# A nanobody against a Sutterella pilus chaperone

The starting design is a nanobody that lays its three CDR loops against the strands and adjoining loops of a pili assembly chaperone domain protein from Sutterella sp. KLE1602.

Target sequence: MTLQKALVAGVLSLLLTASQASSGGFQLDRSRVLFEEGKTSVSFGVSNHYDAPALAKASVMNFDGTPSTAFASSPSIFQIPPKSTSQAQVVLLEQLPQDRESVFWLRVTTILANGNKAEQGNTIEFALAQRIKLFYRPKGLDEKCSGAAEQIRWEPTKTGIKAVNPSKVSMSLVNLKSSAKTFPIKDIVLPLSEKEWKLDVKPRDIVSFSYIDELGNHVEVPLNQK

Starting nanobody: QVQLQESGGGLVQPGGSLRLSCTASESMISFVNVGWYRQISGKERELVARINFLGDSTDYSDSVKGRFTITRDNTKNTVYLQMNSLKRGDTAVYYCNALLLIDPGSRNIWGQGTQVTVSS

Predicted structure:
């Protein structure tokens, strides 16, 4: 079993224990999908914690939010029985760039058949959309999130700060910290790209930043020696 | 765009029967529920009957329970409303409605309506 599969199982276990104390009734079994070159498909699970059956629709979006032609879910529409988990697959349909990682979104929209209440005459029919990152990683890039994190450059702009990602893999940022403040930036800097935010912080004042790696781990990177 | 087409309306005497049909322009695989509403002249549109995507749960208004039956045939992309023991108070325009699972969210879609008139 790959390390990625072990982490996904661990994340699912944590989400299941948290569900007894949280509000969510539909749960994906992972926080991201890593689609490595050479695979034909990657499976994901959707859990229904309600007592009623649910209908789910899964689709893949380009990074800009438009529908993707590069991937499909199989099945794209499926039922999830009460108190159970249904499986679907992300299937690659097109050739993608081999010189860098590509980033997409997997979106799963779920709705209960009879609502989430058993009261007479009351049916709650709200669709819940959940979106997780989908990464396509070519063979031979010879880079990982940790290496990409070491290459990130923080530069000032007229109105704030930017991150420059010269690496071939994407950087899923969580926050940026100064000695005084934490700036939640929850954003992706694409491979060979840059991203800017209107934040009142200078690069030299950054003590750390954090990112999410391939396995879904939250990783903090100190910068106070720069 | 998914469209709903109603048929089967008409004039019937009290105590008579009609069967309404609502045919979808494509597969009903993403229809969370499908149902019938009616608008009696001078009143707001009201639920008559509704059936979920499994066909195992139905809702009926109290005024039609025991007289009307909703069924779903996914192979024909059609929902039926069998109306028995019709009363003059059942005179209305009957509308098909479906709750469609879309990405993201959901959307109600409506047919154009079919007239049912119960008169001697």
């Amino acid at each position: 079993m790959t390390l990625q599969k072990a982490l996904v199982a661990g994340v699912l276990s944590l989400l299941l224990t948290a569900s007894q104390a949280s509000s969510g009734g539909f749960q994906l079994d992972r926080s991201r999908v890593l689609f490595e070159e050479g695979k034909t498909s990657v499976s994901f699970g959707v859990s229904n914690h309600y007592d009623a059956p649910a209908l789910a629709k899964a689709s893949v979006m380009n990074f800009d939010g438009t529908p993707s032609t590069a991937f499909a879910s199989s099945p794209s529409i499926f039922q999830i029985p009460p108190k159970s988990t249904s499986q679907a697959q992300v299937v690659l349909l097109e050739q993608l760039p081999q010189d860098r990682e590509s980033v997409f979104w997997l979106r799963v929209t779920t709705i209960l058949a009879n609502g989430n209440k058993a009261e007479q005459g009351n049916t709650i029919e709200f669709a819940l959309a959940q979106r997780i990152k989908l990464f396509y990683r070519p063979k031979g890039l010879d880079e990982k999130c940790s290496g990409a994190a070491e290459q990130i450059r923080w530069e000032p702009t007229k109105t704030g700060i930017k991150a420059v990602n010269p690496s071939k893999v994407s950087m899923s940022l969580v926050n940026l910290k100064s000695s005084a403040k934490t700036f939640p930036i929850k954003d992706i800097v694409l491979p060979l790209s840059e991203k800017e935010w209107k934040l009142d912080v200078k690069p030299r004042d950054i003590v750390s930043f954090s990112y999410i790696d391939e396995l879904g781990n939250h990783v903090e990177v100190p910068l106070n020696q720069k | 765009q998914v469209q709903l087409q109603e048929s089967g309306g008409g004039l019937v005497q009290p105590g008579g029967s009609l069967r309404l049909s609502c045919t979808a322009s494509e597969s009903m695989i993403s229809f969370v529920n499908v149902g019938w509403y009616r608008q009696i002249s001078g009143k707001e549109r009201e639920l008559v009957a509704r059936i979920n995507f499994l066909g195992d749960s139905t809702d009926y208004s109290d005024s039609v329970k025991g007289r009307f039956t909703i069924t779903r045939d996914n192979t024909k992309n059609t929902v039926y409303l069998q109306m028995n023991s019709l009363k003059r108070g059942d005179t209305a325009v009957y509308y098909c409605n479906a709750l469609l699972l879309i990405d993201p969210g959901s959307r109600n879609i409506w047919g154009q309506g079919t007239q049912v008139t119960v008169s001697s």

Residues are numbered sequentially along each chain, with no antibody scheme. All structures and binding outcomes here are computed predictions, not measurements.

In CDR1, I29 and V32 rest on target I77 and I111. In CDR2, F53 and L54 gather around target P53, and N52 hydrogen-bonds to target N114. CDR3 crosses the strands with L99, L101, D103 and P104. Each design is built on, and compared with, the best so far, called the reference.

## 1. N33→Y and F53→L

Binder N33, in CDR1, only grazes target E125, while F53 covers target P53, A54, L55, Q79 and A113. The design is predicted to bind more weakly than the reference.

Y33 packs against target A113, G115 and E125 and hydrogen-bonds to the backbone of N114 and G115. L53 keeps only Q79 and A113. Losing the aromatic ring's coverage may outweigh what tyrosine adds. The reference stands.

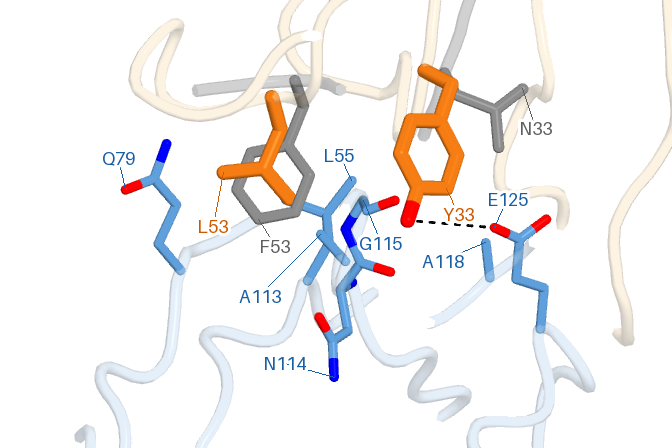
N33→Y and F53→L near target L55, Q79, A113, G115 and E125, with old side chains gray, new ones orange and target residues blue. Each close-up shows one of several predicted models, with close polar atoms joined by dashes; the description keeps to bonds found in a majority of the models.

## 2. R50→T and L101→T

Binder R50, in CDR2, has no lasting target contact, whereas L101 nestles among target L55, A56, K57, T109 and I111. In the model, the pair appears to compromise binding severely.

No reliable pose emerges. A short, polar threonine probably cannot fill leucine's largely nonpolar site, although R50→T may contribute. Neither is kept.

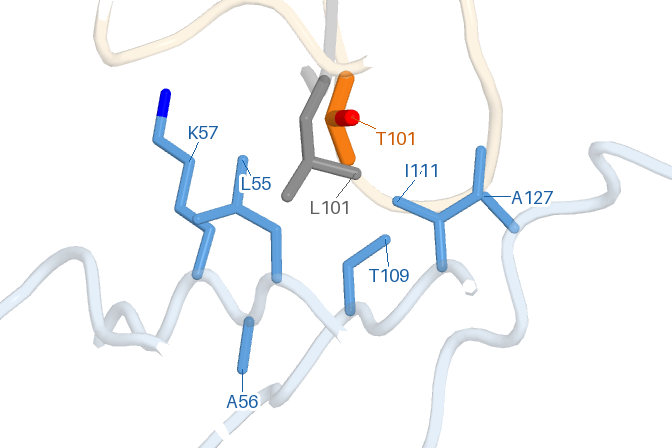
L101→T, laid onto the reference pose, among target L55, K57, T109 and I111.

## 3. F53→L and S106→E

Binder F53 covers the patch around target P53, and S106, in CDR3, brushes target I111, E125 and A127. The variant looks like a far worse binder in the prediction and is dropped.

The model cannot place it with confidence. Design 1 held a pose with F53→L, so suspicion falls on the glutamate, which would bring negative charge close to target E125.

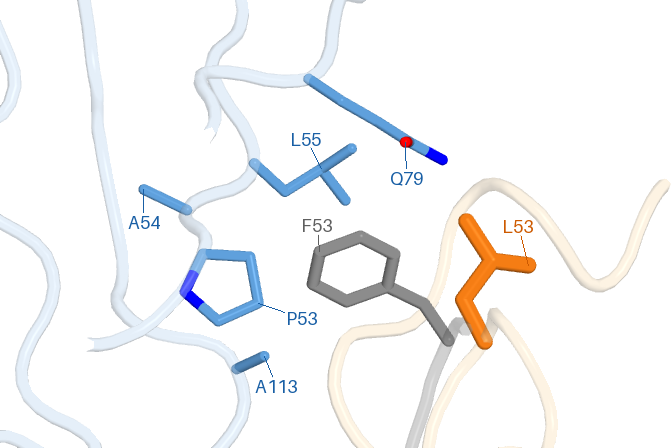
F53→L, laid onto the reference pose, beside target P53, A54, L55, Q79 and A113.

## 4. L99→Y and L101→Y

Binder L99 leans on target E125, and L101 sits between target L55 and I111. According to the model, these substitutions sharply decrease binding.

The pose becomes uncertain. Two bulky rings may crowd CDR3 away from the strands, though their effects cannot be separated. Both leucines stay.

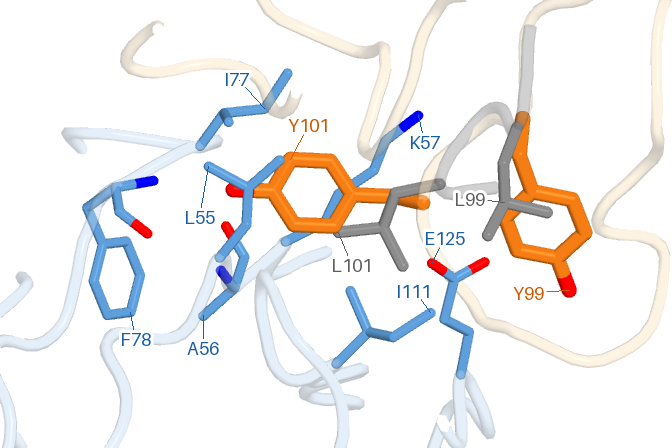
L99→Y and L101→Y, laid onto the reference pose, near target L55, K57, I111 and E125.

## 5. R50→N and D59→I

Neither of these binder CDR2 residues touches the target consistently. Predicted binding is comparable to that of the reference.

I59 now packs against target G115 and N116, which N50 just skims. Contact with this polar loop may be worth little, or the two changes may cancel. The reference is unchanged.

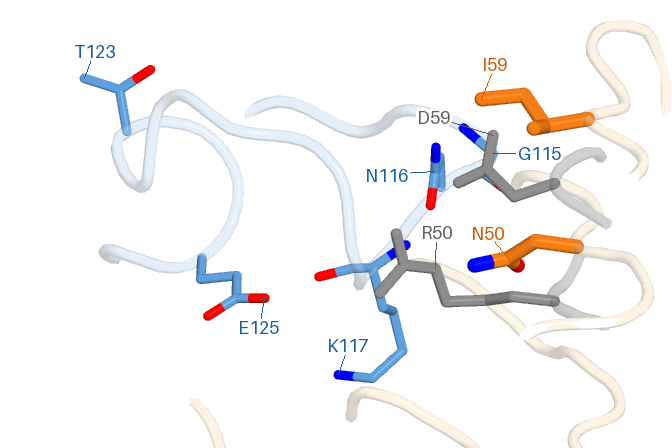
R50→N and D59→I beside target G115, N116 and K117.

## 6. S30→V

Binder S30, in CDR1, lightly touches target L55 and I77. The substitution appears to do great harm to modelled binding.

No dependable pose remains. Valine might seem suited to such hydrophobic neighbours, so the contacts do not explain the loss. Its branching may disturb the loop's shape. Serine stays.

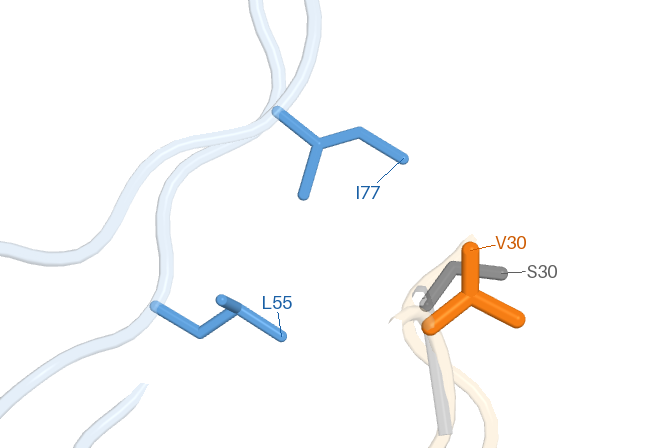
S30→V next to target L55 and I77.

## 7. D59→N and D103→E

Binder D59 has no persistent contact. D103 packs against target K57, hydrogen-bonds to S59 and T109, and makes both a salt bridge and a backbone hydrogen bond with R107. The variant is expected to be a worse binder and is set aside.

N59 grazes target A118. E103 keeps the K57, S59 and salt-bridge contacts but loses the T109 and backbone bonds. Glutamate's extra carbon probably preserves the charge pairing while spoiling the geometry.

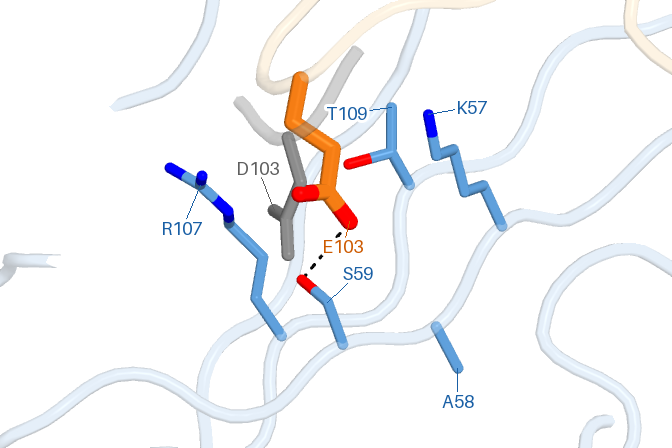
D103→E among target K57, S59, R107 and T109.

## 8. G105→F

Binder G105, in CDR3, just reaches target T109 and A127. The model indicates that phenylalanine greatly decreases binding.

The complex has no trustworthy pose. The ring may lack room, or the loop may need a backbone turn that glycine makes easily. Glycine is retained.

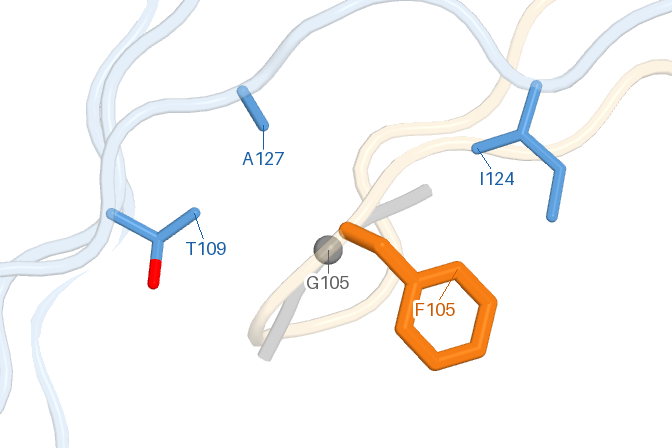
G105→F near target T109, I124 and A127.

## 9. L101→Y and D103→Q

Binder L101 fills the site beside target I111, and D103 holds the polar network around target R107. The design is predicted to bind far more weakly and is discarded.

The model finds no convincing placement. Tyrosine adds bulk, while neutral glutamine cannot form a salt bridge. Either could be responsible.

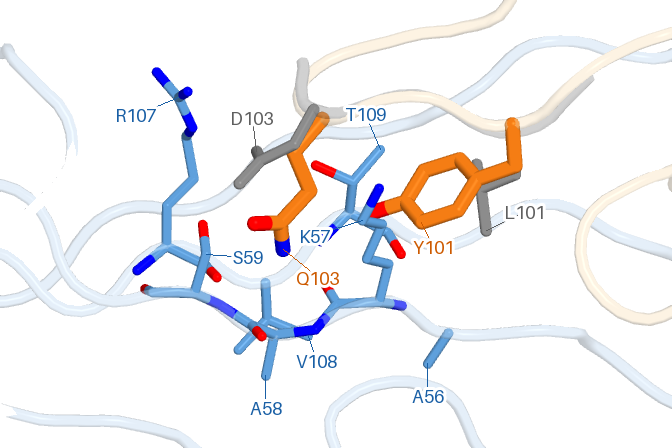
L101→Y and D103→Q, laid onto the reference pose, near target K57, S59, R107 and T109.

## 10. N52→Y and L101→F

Binder N52 hydrogen-bonds to target N114, and L101 lies across the strands carrying target L55 and T109. The pair appears to compromise computed binding heavily.

The pose is again unresolved. Phenylalanine is hydrophobic like leucine, so its shape may be the problem, but losing the asparagine's bond could also matter. The starting design remains the reference.

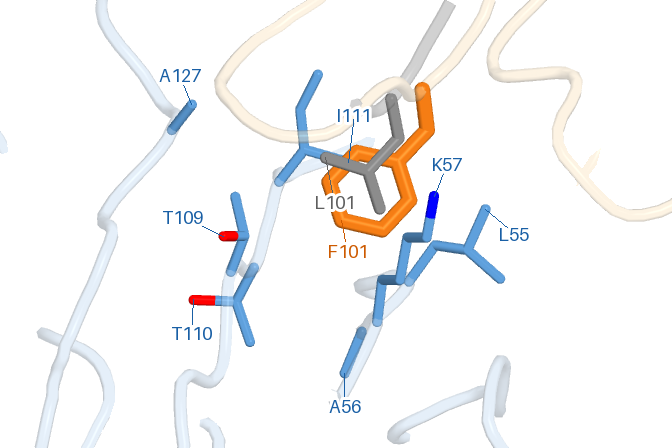
L101→F among target L55, K57, T109 and I111.

## 11. G55→R

Binder G55, in CDR2, makes no regular target contact. The arginine variant looks like a better binder in the model and becomes the reference.

R55 packs against target P53, and the pose shifts. Binder L54 gains target A54, L55 and Q79, while F53 gives up A54 and L55, and V32 leaves I111. No salt bridge appears, so the benefit probably comes from packing and the reseating of CDR2.

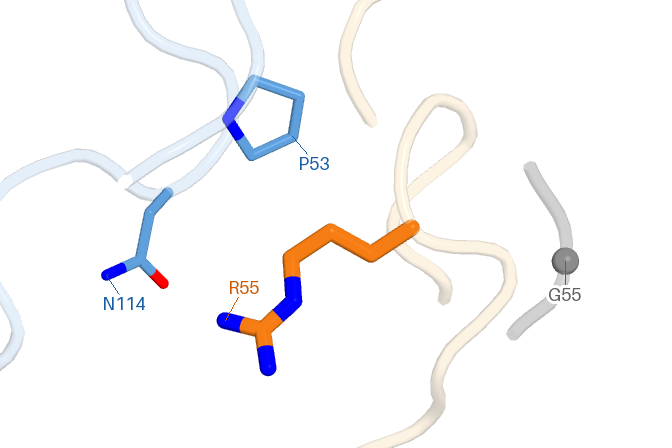
G55→R beside target P53 and N114, with the old binder laid onto the new pose.

## 12. L54→V

Binder L54 now touches target P53, A54, L55, Q79 and A113. According to the model, valine decreases binding.

V54 loses target A54 and L55. With just one substitution, the inference is fairly direct: this patch seems to need leucine's reach. Leucine stays.

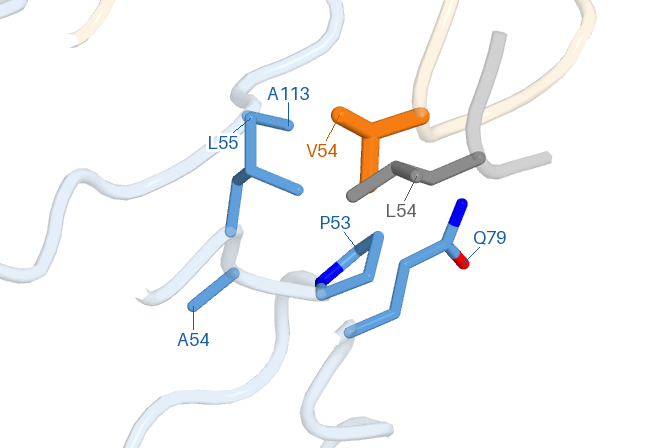
L54→V against target P53, A54, L55, Q79 and A113.

## 13. P104→D and S106→A

Binder P104 rests on target R107, and S106 skims target I111, E125, F126 and A127. The design is predicted to bind more strongly and becomes the reference.

The new contacts are light: D104 with target R107 and T109, and A106 with I111 and A127. Binder D103 gains a backbone hydrogen bond with R107 and trades packing on K57 for a salt bridge, though it loses its S59 bond. Binder V32 returns to target I111. The pair may let CDR3 settle better against the basic residues, but neither substitution can be credited alone.

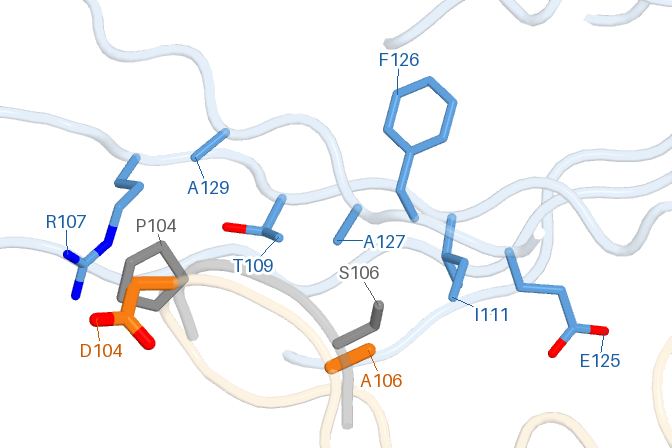
P104→D and S106→A near target R107, T109, I111 and A127.

## 14. N33→Y and I102→L

Binder N33 only brushes target E125, and I102, in CDR3, does the same to K57 and T109. The pair appears to boost modelled binding, and both are carried forward.

Y33 packs against target G115 and E125, hydrogen-bonding to the G115 backbone and to E125. Binder V32 picks up target A113, while L102 stays marginal. Tyrosine's ring and hydroxyl plausibly suit this polar edge. Yet it also featured in the weaker design 1, so its value may depend on the accompanying changes.

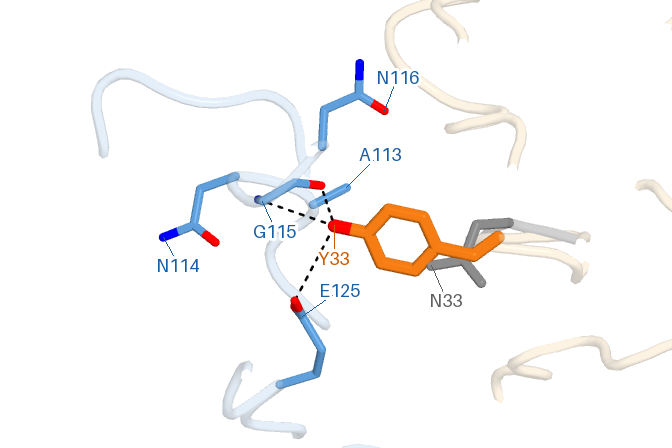
N33→Y near target A113, G115 and E125, with the old binder laid onto the new pose.

## 15. R55→I and L101→W

Binder R55 lies on target P53, and L101 still contacts target L55, A56, K57, T109 and I111. The variant is expected to be a far worse binder and is not kept.

No credible pose is found. Tryptophan probably overfills the site, and removing arginine may also undo the CDR2 arrangement.

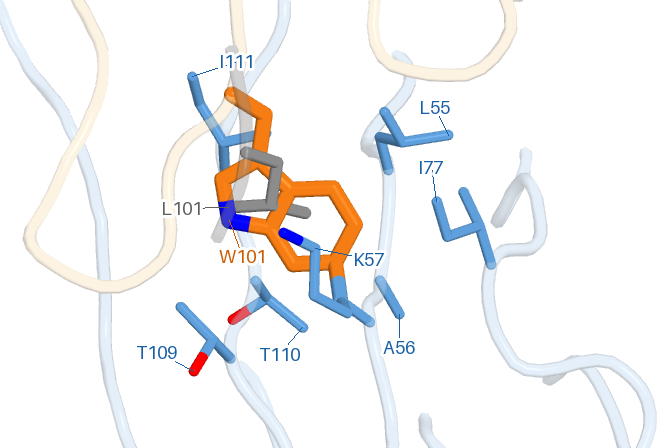
L101→W among target L55, K57, I77, T109 and I111.

## The final design

Design 14 is the best overall, carrying N33→Y, G55→R, I102→L, P104→D and S106→A. Its predicted binding is far better than the starting design's, and its interface is modelled with confidence.

Final nanobody: QVQLQESGGGLVQPGGSLRLSCTASESMISFVYVGWYRQISGKERELVARINFLRDSTDYSDSVKGRFTITRDNTKNTVYLQMNSLKRGDTAVYYCNALLLLDDGARNIWGQGTQVTVSS

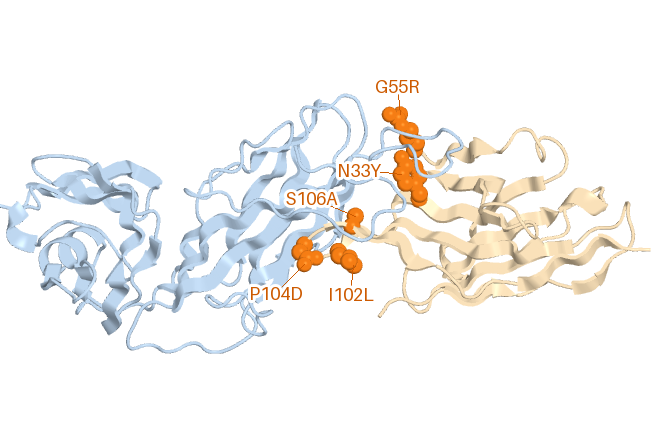
The final complex, with the target pale blue, the binder pale orange and side chains that differ from the start as orange spheres.

## What this target wants

On the strands, the predictions favor leucine at binder position 101, between target L55 and I111, and aspartate at 103, near target K57, R107 and T109. Every design replacing either is predicted to be worse, although each carries a second substitution.

Around target P53, they favor the reach of leucine at binder position 54, with arginine at 55. Along the target loop from A113 to A118, the final model uses hydrogen bonds from binder Y33, R50, N52, S57 and D59, mostly to the backbone. D104 and A106 are favored as a pair, as are Y33 and L102.

The predictions argue against threonine or aromatics at binder position 101, a longer or neutral side chain at 103, shortening 53 or 54, and probably negative charge at 106. They also favor keeping binder S30 and G105, where contact is slight but a single larger side chain sharply lowers predicted binding.